The binder covers a largely helical surface of an HTH-like domain-containing protein from Paenibacillus. This surface is rich in arginine and lysine, and it includes a short loop bearing two isoleucines and a serine.

Target sequence: MNNKGEKSILADKIHELNKQVPAKEEELSVLQKSRAYLPQSKAQRFQFIEDHSSEFSVEKLCSILEVSRSGFYKWRSTEVSSQAKRKALLLKRVAYLFEANHGQYGSPRITLLLREEGYIISERTVGKYMRELGLRASYSKQADKNLEE

Starting minibinder, 94 residues: MRRRLSPEELAEEMERDPVEGFLRIVEQKGPPFSLREKRQLAELIDIFFSAKEEEIRRRGRGKSRREVERELERLEAMEEEVGSAVSAALAALQ

Predicted starting complex, target first:
Amino acid sequence: MNNKGEKSILADKIHELNKQVPAKEEELSVLQKSRAYLPQSKAQRFQFIEDHSSEFSVEKLCSILEVSRSGFYKWRSTEVSSQAKRKALLLKRVAYLFEANHGQYGSPRITLLLREEGYIISERTVGKYMRELGLRASYSKQADKNLEE
Amino acid sequence: MRRRLSPEELAEEMERDPVEGFLRIVEQKGPPFSLREKRQLAELIDIFFSAKEEEIRRRGRGKSRREVERELERLEAMEEEVGSAVSAALAALQ
């Protein structure tokens, strides 16, 4: 066996290690930073994921931090200021649409109007919001029946 | 990245964890979401939670009124949570 064969194999191995080092170092850096968060609360782990989501995929960070992707999006959507802002906005839109239609539309018709504006909201949630606002439609029975058909 | 779930598999996930199930639907569809597609997603939320309410009321014939009310309150909270989570995911995805 000749020295060229051994040097070629060694050079290939070194080249393979060099390729692996940048990817491994980046992953190890994320793991090292994220490992410090494992004993911390889910909220703190979710905040770390939010802070680094531009650098790494949410799914990868969730796997490393032992939290679910749905838990992260739930946390982000249930952040008090964000969730309160969404609810406050929708309460205002429901009240506006109710008054703009002379108090004649119930939750089915108000929901259709909200969806035309691009909101993702269920009719049951619109009904809840109307009850919280004390809004009751004067013609909703007839209009609701027509919409259901 | 994750494998596509069949409609039956998605329904099973929604039964286990409605937030995860609806977020999986958003993931599998992928951006962009047209106005029509947003309406369809909101309507699917309606269908799922209406069926769950009917189930709670049907099974509640042998339960106290207070117990049934608690189950419905938990369902309403979950429905609002799904709406919020889906809205947040769509905003993040464009």

The binder meets the target through its third and fourth helices. Its K38, V86 and L90 gather around I120 of the target loop, while its D46, E53, E76, E79 and E80 form salt bridges with the surrounding basic residues. All structures and effects on binding described here are computational predictions, not measurements. Each mutant is compared with its parent, the best design up to that point, and a change is carried forward only where stated.

## E80Q

For binding to the target, E80Q is predicted to be strongly detrimental. In the parent, E80 on helix 4 forms a salt bridge with target K128 and both hydrogen bonds to and rests against target Y129. The mutant cannot be placed reliably on the target. Glutamine retains the size and hydrogen-bonding ability of glutamate, so the missing charge is the likely cause.

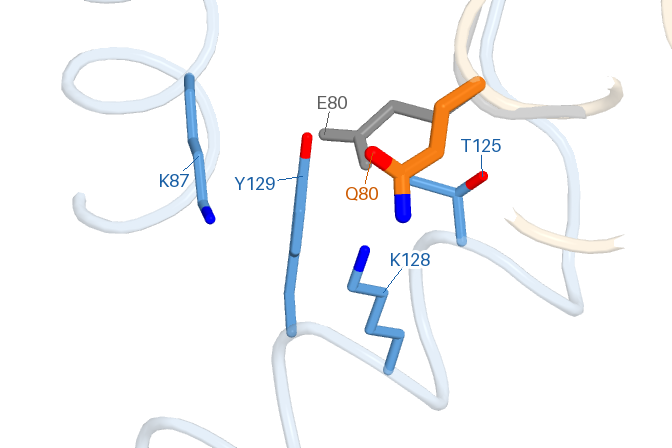
E80Q overlaid on the parent's pose near target K128 and Y129, with the old side chain gray, the new one orange and target residues blue. These views use one predicted model apiece and draw its polar contacts as dashes; the text follows the consensus of the predictions, so the two can differ.

## G83I

The binder with G83I is expected to underperform the parent. G83 on helix 4 only grazes target R86 and I120, and with isoleucine there the binding mode becomes uncertain. A branched side chain may keep the helix from approaching the target closely.

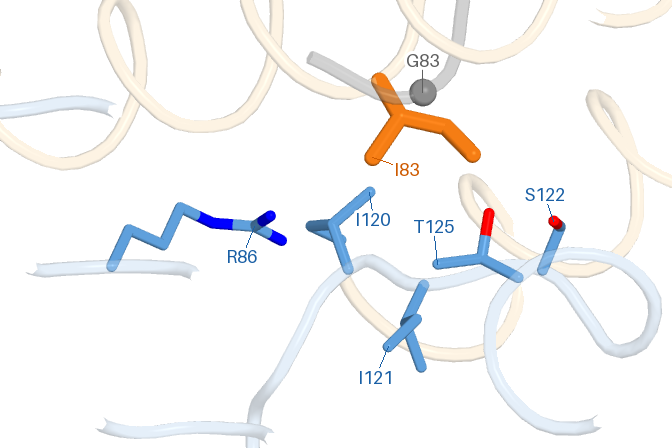
G83I with target R86, I120, I121, S122 and T125.

## S84R

Following S84R, the target is predicted to be bound far more weakly than by the parent. The binder's serine lies at the fringe of target Q83 and R86, and the arginine mutant yields no dependable complex. Repulsion between the new positive charge and target R86 is a plausible reason.

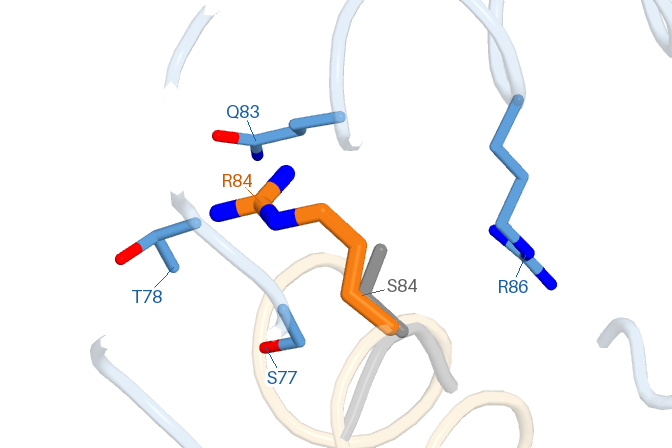
S84R overlaid on the parent's pose, near target Q83 and R86.

## E80P

Computed binding by the E80P mutant trails far behind that of the parent. Proline cannot reproduce the glutamate's polar bonds to target K128 and Y129, and no clear docking emerges. Lacking a backbone amide hydrogen, it may also distort helix 4.

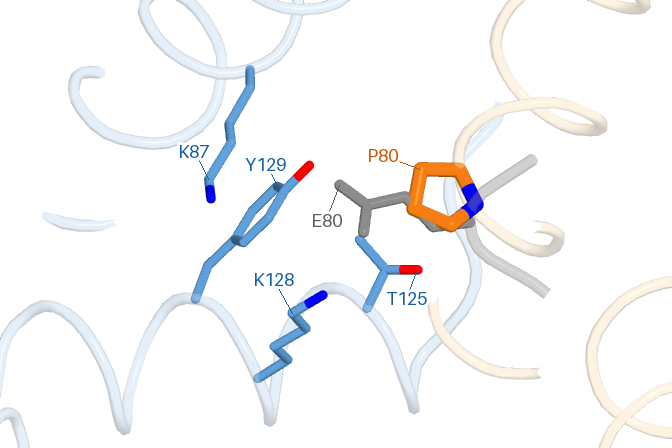
E80P with target K87, T125, K128 and Y129.

## A42D

In the prediction, the A42D mutant looks like a much worse binder than the parent. A42 on helix 3 lies against target R115, whereas the mutant has no well-defined placement. An acid beside an arginine might seem attractive, but this spot probably suits a small nonpolar group better than a carboxylate that must shed water to fit.

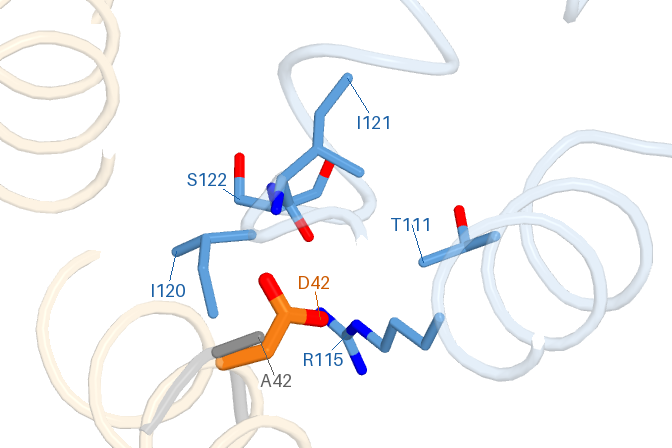
A42D overlaid on the parent's pose, near target R115, I120 and S122.

## E79K

E79K is highly detrimental to modelled binding. The binder's E79 sits against target S122 and R124, hydrogen bonding to the first and forming a salt bridge with the second. Lysine leaves the complex unresolved, presumably because it turns attraction to the arginine into repulsion.

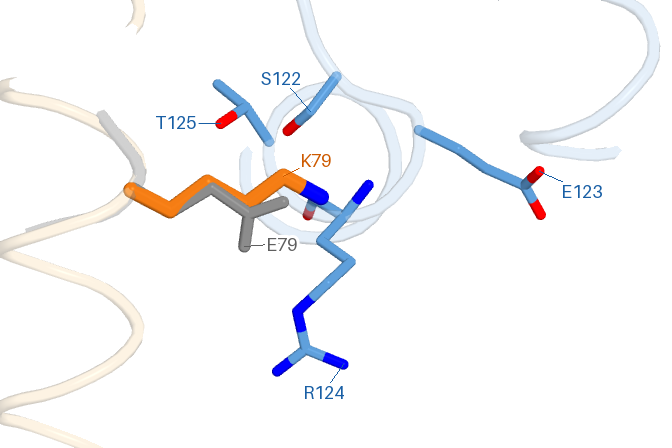
E79K overlaid on the parent's pose, near target S122 and R124.

## I45M

The binder with I45M is predicted to outbind the parent by a wide margin, and the change is carried forward. At this helix 3 position, both side chains only brush target I120 and S122, so the local contacts do not explain the gain. The binder shifts on the target, and its E80 loses the hydrogen bond to target Y129. Flexible, unbranched methionine may let the helices settle more favorably.

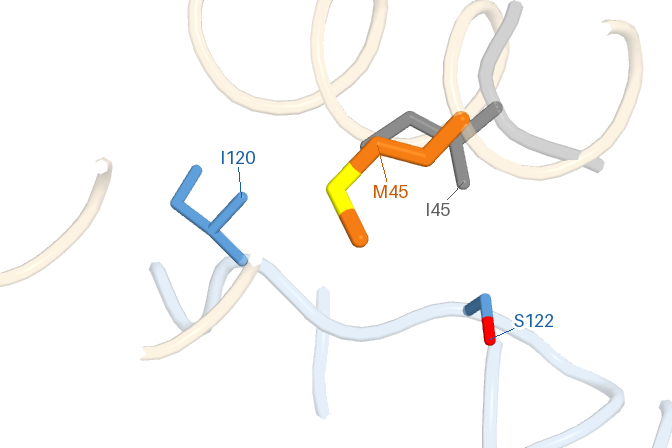
I45M with target I120 and S122.

## S84Y

Following S84Y, the target is expected to be bound better than by the parent, so Y84 joins M45 in the design. Serine in this parent contacts target Q83 alone, whereas tyrosine spreads across target S82, Q83 and R86. Binder E80 also regains its hydrogen bond to target Y129, while binder L35 leaves target E116. Either the broader contact or the adjusted seating could contribute.

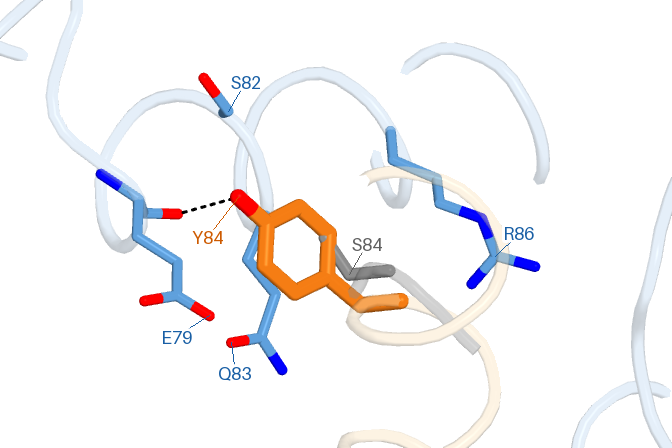
S84Y with target E79, S82, Q83 and R86.

## E80L

Predicted binding by the E80L mutant falls far short of the parent's. Leucine can neither pair with target K128 nor hydrogen bond to target Y129, and no trustworthy complex results. Since leucine suits a helix well, this again points to the negative charge, which the glutamine and proline mutants also lack.

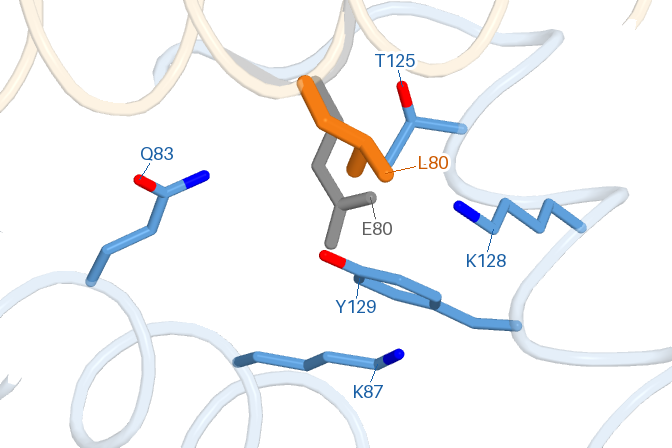
E80L overlaid on the parent's pose, near target K128 and Y129.

## L90V

As modelled, the L90V mutant looks like a better binder than the parent, and it becomes the new parent. Valine on helix 4 preserves leucine's contact with target I120. On helix 3, binder L41 now reaches target I120, and M45 settles against target I120 and I121. The shorter side chain may allow a closer fit around the loop.

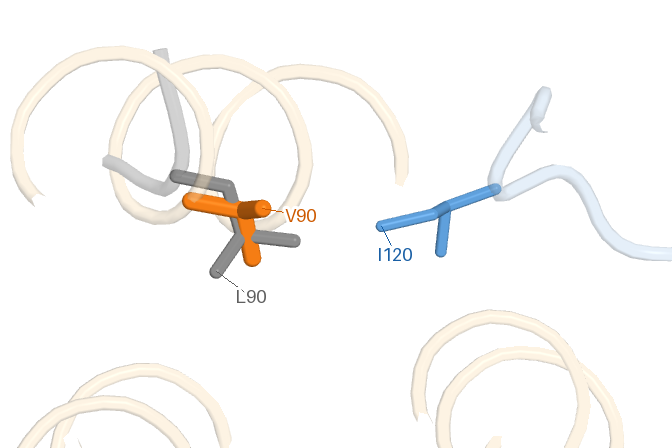
L90V beside target I120, with the earlier binder overlaid on the new pose.

## Y84A

For binding to the target, Y84A is computed to be about neutral. Alanine keeps the contact with target Q83 and gives up those with S82 and R86. Binder D46 also no longer lies near the like-charged target E123. The ring appears dispensable in this parent, which cautions against attributing the earlier S84Y gain to its extra contacts alone.

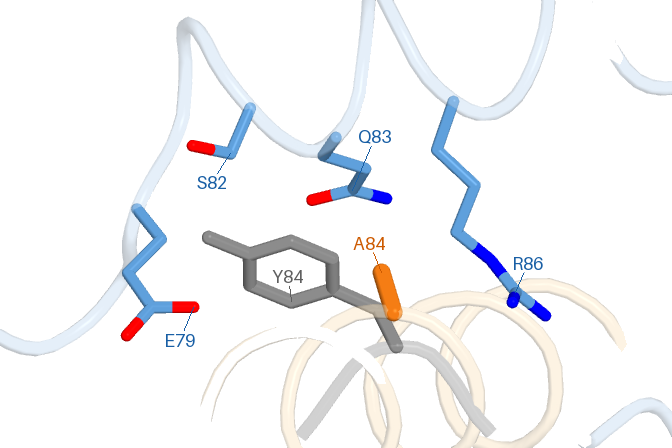
Y84A with target E79, S82, Q83 and R86.

## E79Q

The binder with E79Q is predicted to underperform the parent. Glutamine still lies against target S122 and R124 and hydrogen bonds to both, and binder E76 gains a contact with that arginine. The salt bridge is gone, however, and a neutral hydrogen bond apparently cannot replace it. Together with E79K, this suggests that the position needs a negative charge.

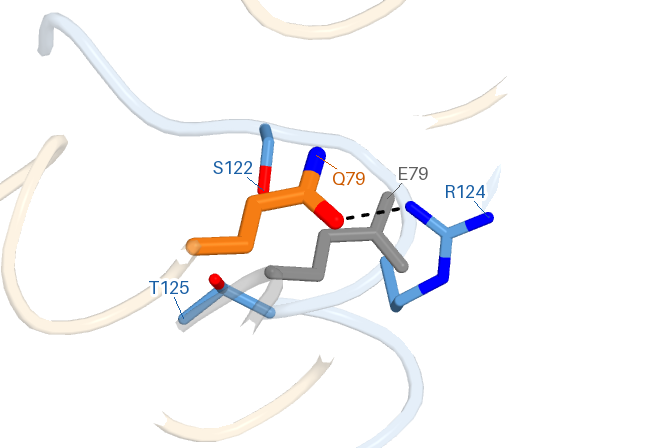
E79Q with target S122, R124 and T125.

## E76Y

Following E76Y, the target is expected to be bound about as well as by the parent. This helix 4 position trades a salt bridge with target R131 for packing against target R124. Either the new contact compensates, or this particular ion pair contributes little.

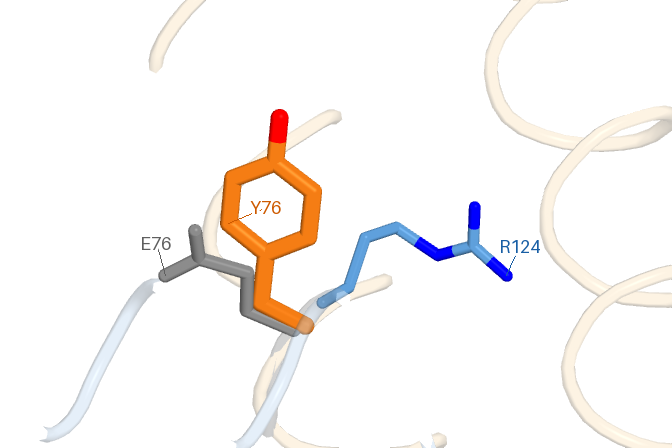
E76Y beside target R124, with the parent overlaid on the new pose.

## G83W

Modelled binding by the G83W mutant trails that of the parent. Where glycine makes hardly any contact, tryptophan reaches target R86, K87, L90, I121 and Y129 and hydrogen bonds to the backbone of target I120. Binder K38 gains a contact with target G118, but M45 loses its packing against target I120 and I121. As with G83I, bulk here seems to disturb the fit, even when it adds contacts of its own.

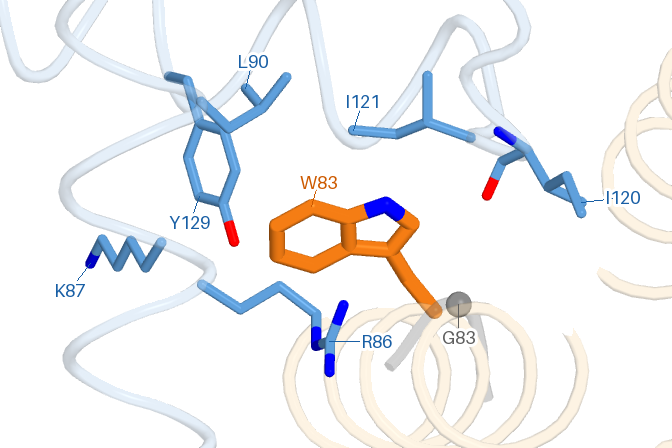
G83W with target R86, K87, L90, I120, I121 and Y129.

## Y84T

By prediction, the Y84T mutant looks like neither a better nor a worse binder than the parent. Threonine touches the same target residues as tyrosine, S82, Q83 and R86, although binder M45 loosens from target I120 and I121. Position 84 seems to accept uncharged side chains of quite different sizes.

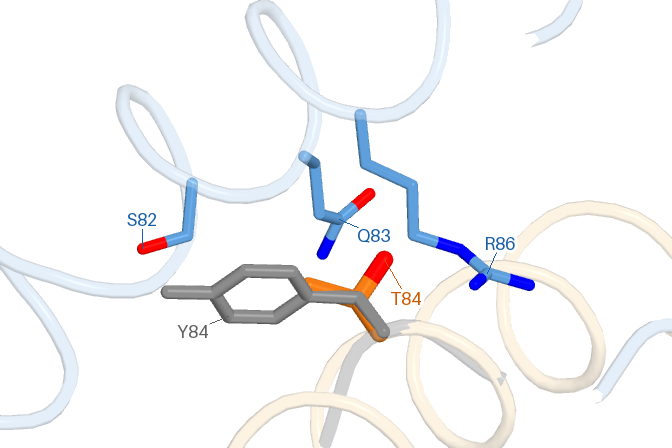
Y84T near target S82, Q83 and R86, with the parent overlaid on the new pose.

## F49D

F49D is predicted to be severely detrimental to binding. F49 on helix 3 scarcely meets target R124, yet the mutant finds no convincing position on the target. Direct contacts do not account for this. The ring may support the binder's own helix packing, which a short, charged aspartate would do poorly.

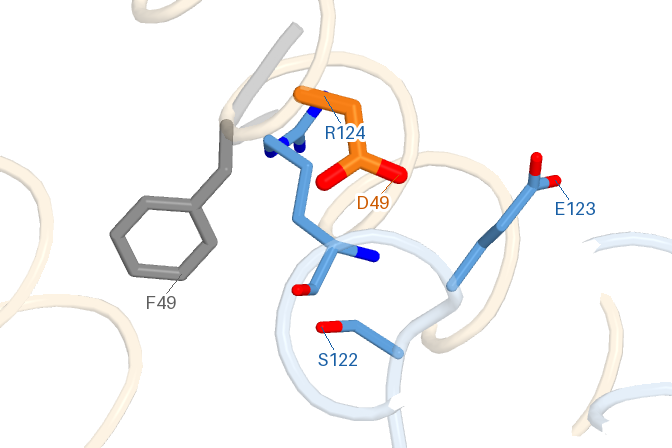
F49D overlaid on the parent's pose, near target S122, E123 and R124.

## V90M

The binder with V90M roughly matches the parent in computed binding. Methionine maintains the contact with target I120, but the L41 and M45 contacts that appear with L90V are lost. Those contacts may therefore not be the whole reason for valine's advantage over leucine, or flexible methionine may make up for them.

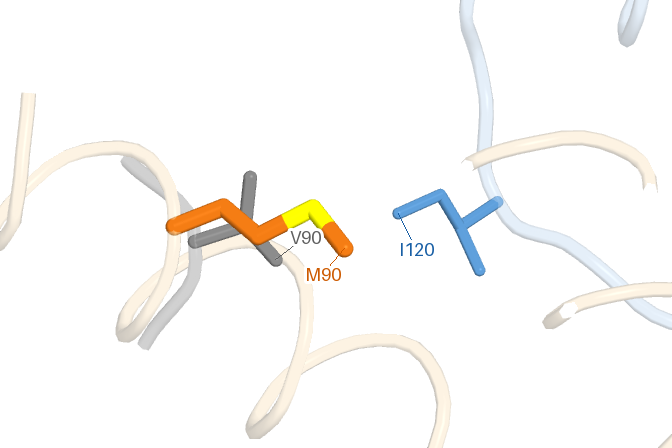
V90M with target I120.

## E43D

Following E43D, the target is predicted to be bound about as well as by the parent. E43 on helix 3 only skims target R115, whereas aspartate forms a salt bridge with it, and binder A42 loses its contact with target I120. Because binder D46 already pairs with that arginine, a second acid may add little.

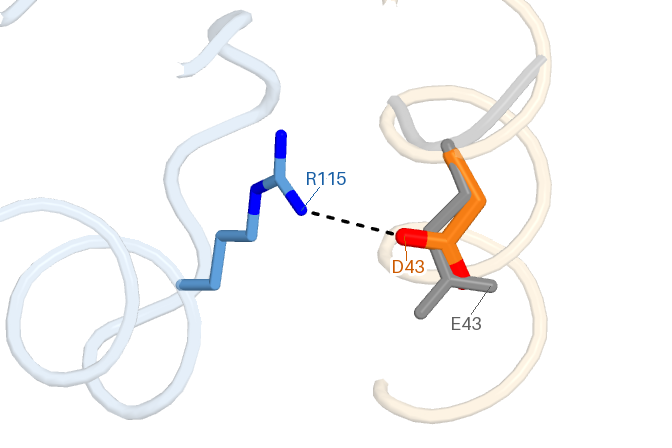
E43D beside target R115, with the parent overlaid on the new pose.

## The resulting design and its interface

The best design of the series carries I45M, S84Y and L90V. It is predicted to bind far better than the starting design, and its interface is modelled with confidence.

Final sequence: MRRRLSPEELAEEMERDPVEGFLRIVEQKGPPFSLREKRQLAELMDIFFSAKEEEIRRRGRGKSRREVERELERLEAMEEEVGYAVSAAVAALQ

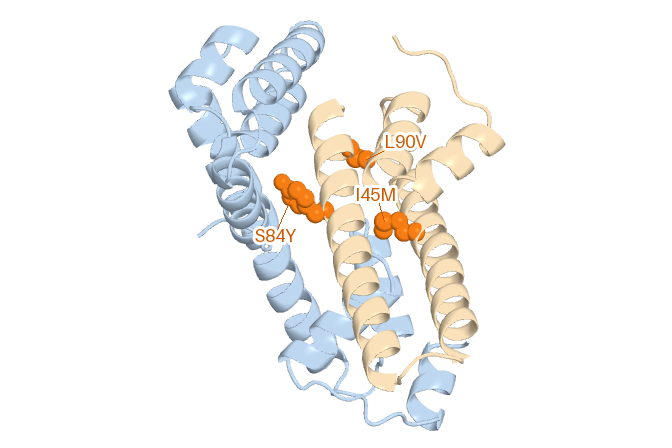
The final complex, with the target pale blue, the binder pale orange and the side chains changed by I45M, S84Y and L90V as orange spheres.

The predictions favor a binder that encloses target I120 in aliphatic side chains and meets the surrounding positive charge with acids. Binder K38, L41, A42, M45, V86 and V90 form the enclosure. Methionine is strongly preferred to isoleucine at position 45, and valine is preferred to leucine at 90, where methionine serves about equally well.

Among the binder's acids, E79 and E80 have the clearest support, pairing with target R124 and K128 respectively, and even glutamine is an inadequate substitute for either. D46 and E53 pair with target R115 and R124 but are untested, while position 76 tolerates tyrosine and 43 takes either acid. Position 84 accepts tyrosine, threonine or alanine.

The predictions also favor keeping binder A42, F49 and G83, modest as their contacts are. They argue against aspartate at 42 or 49, bulk at 83, and positive charge at 79 or 84, where the binder faces the target's arginines.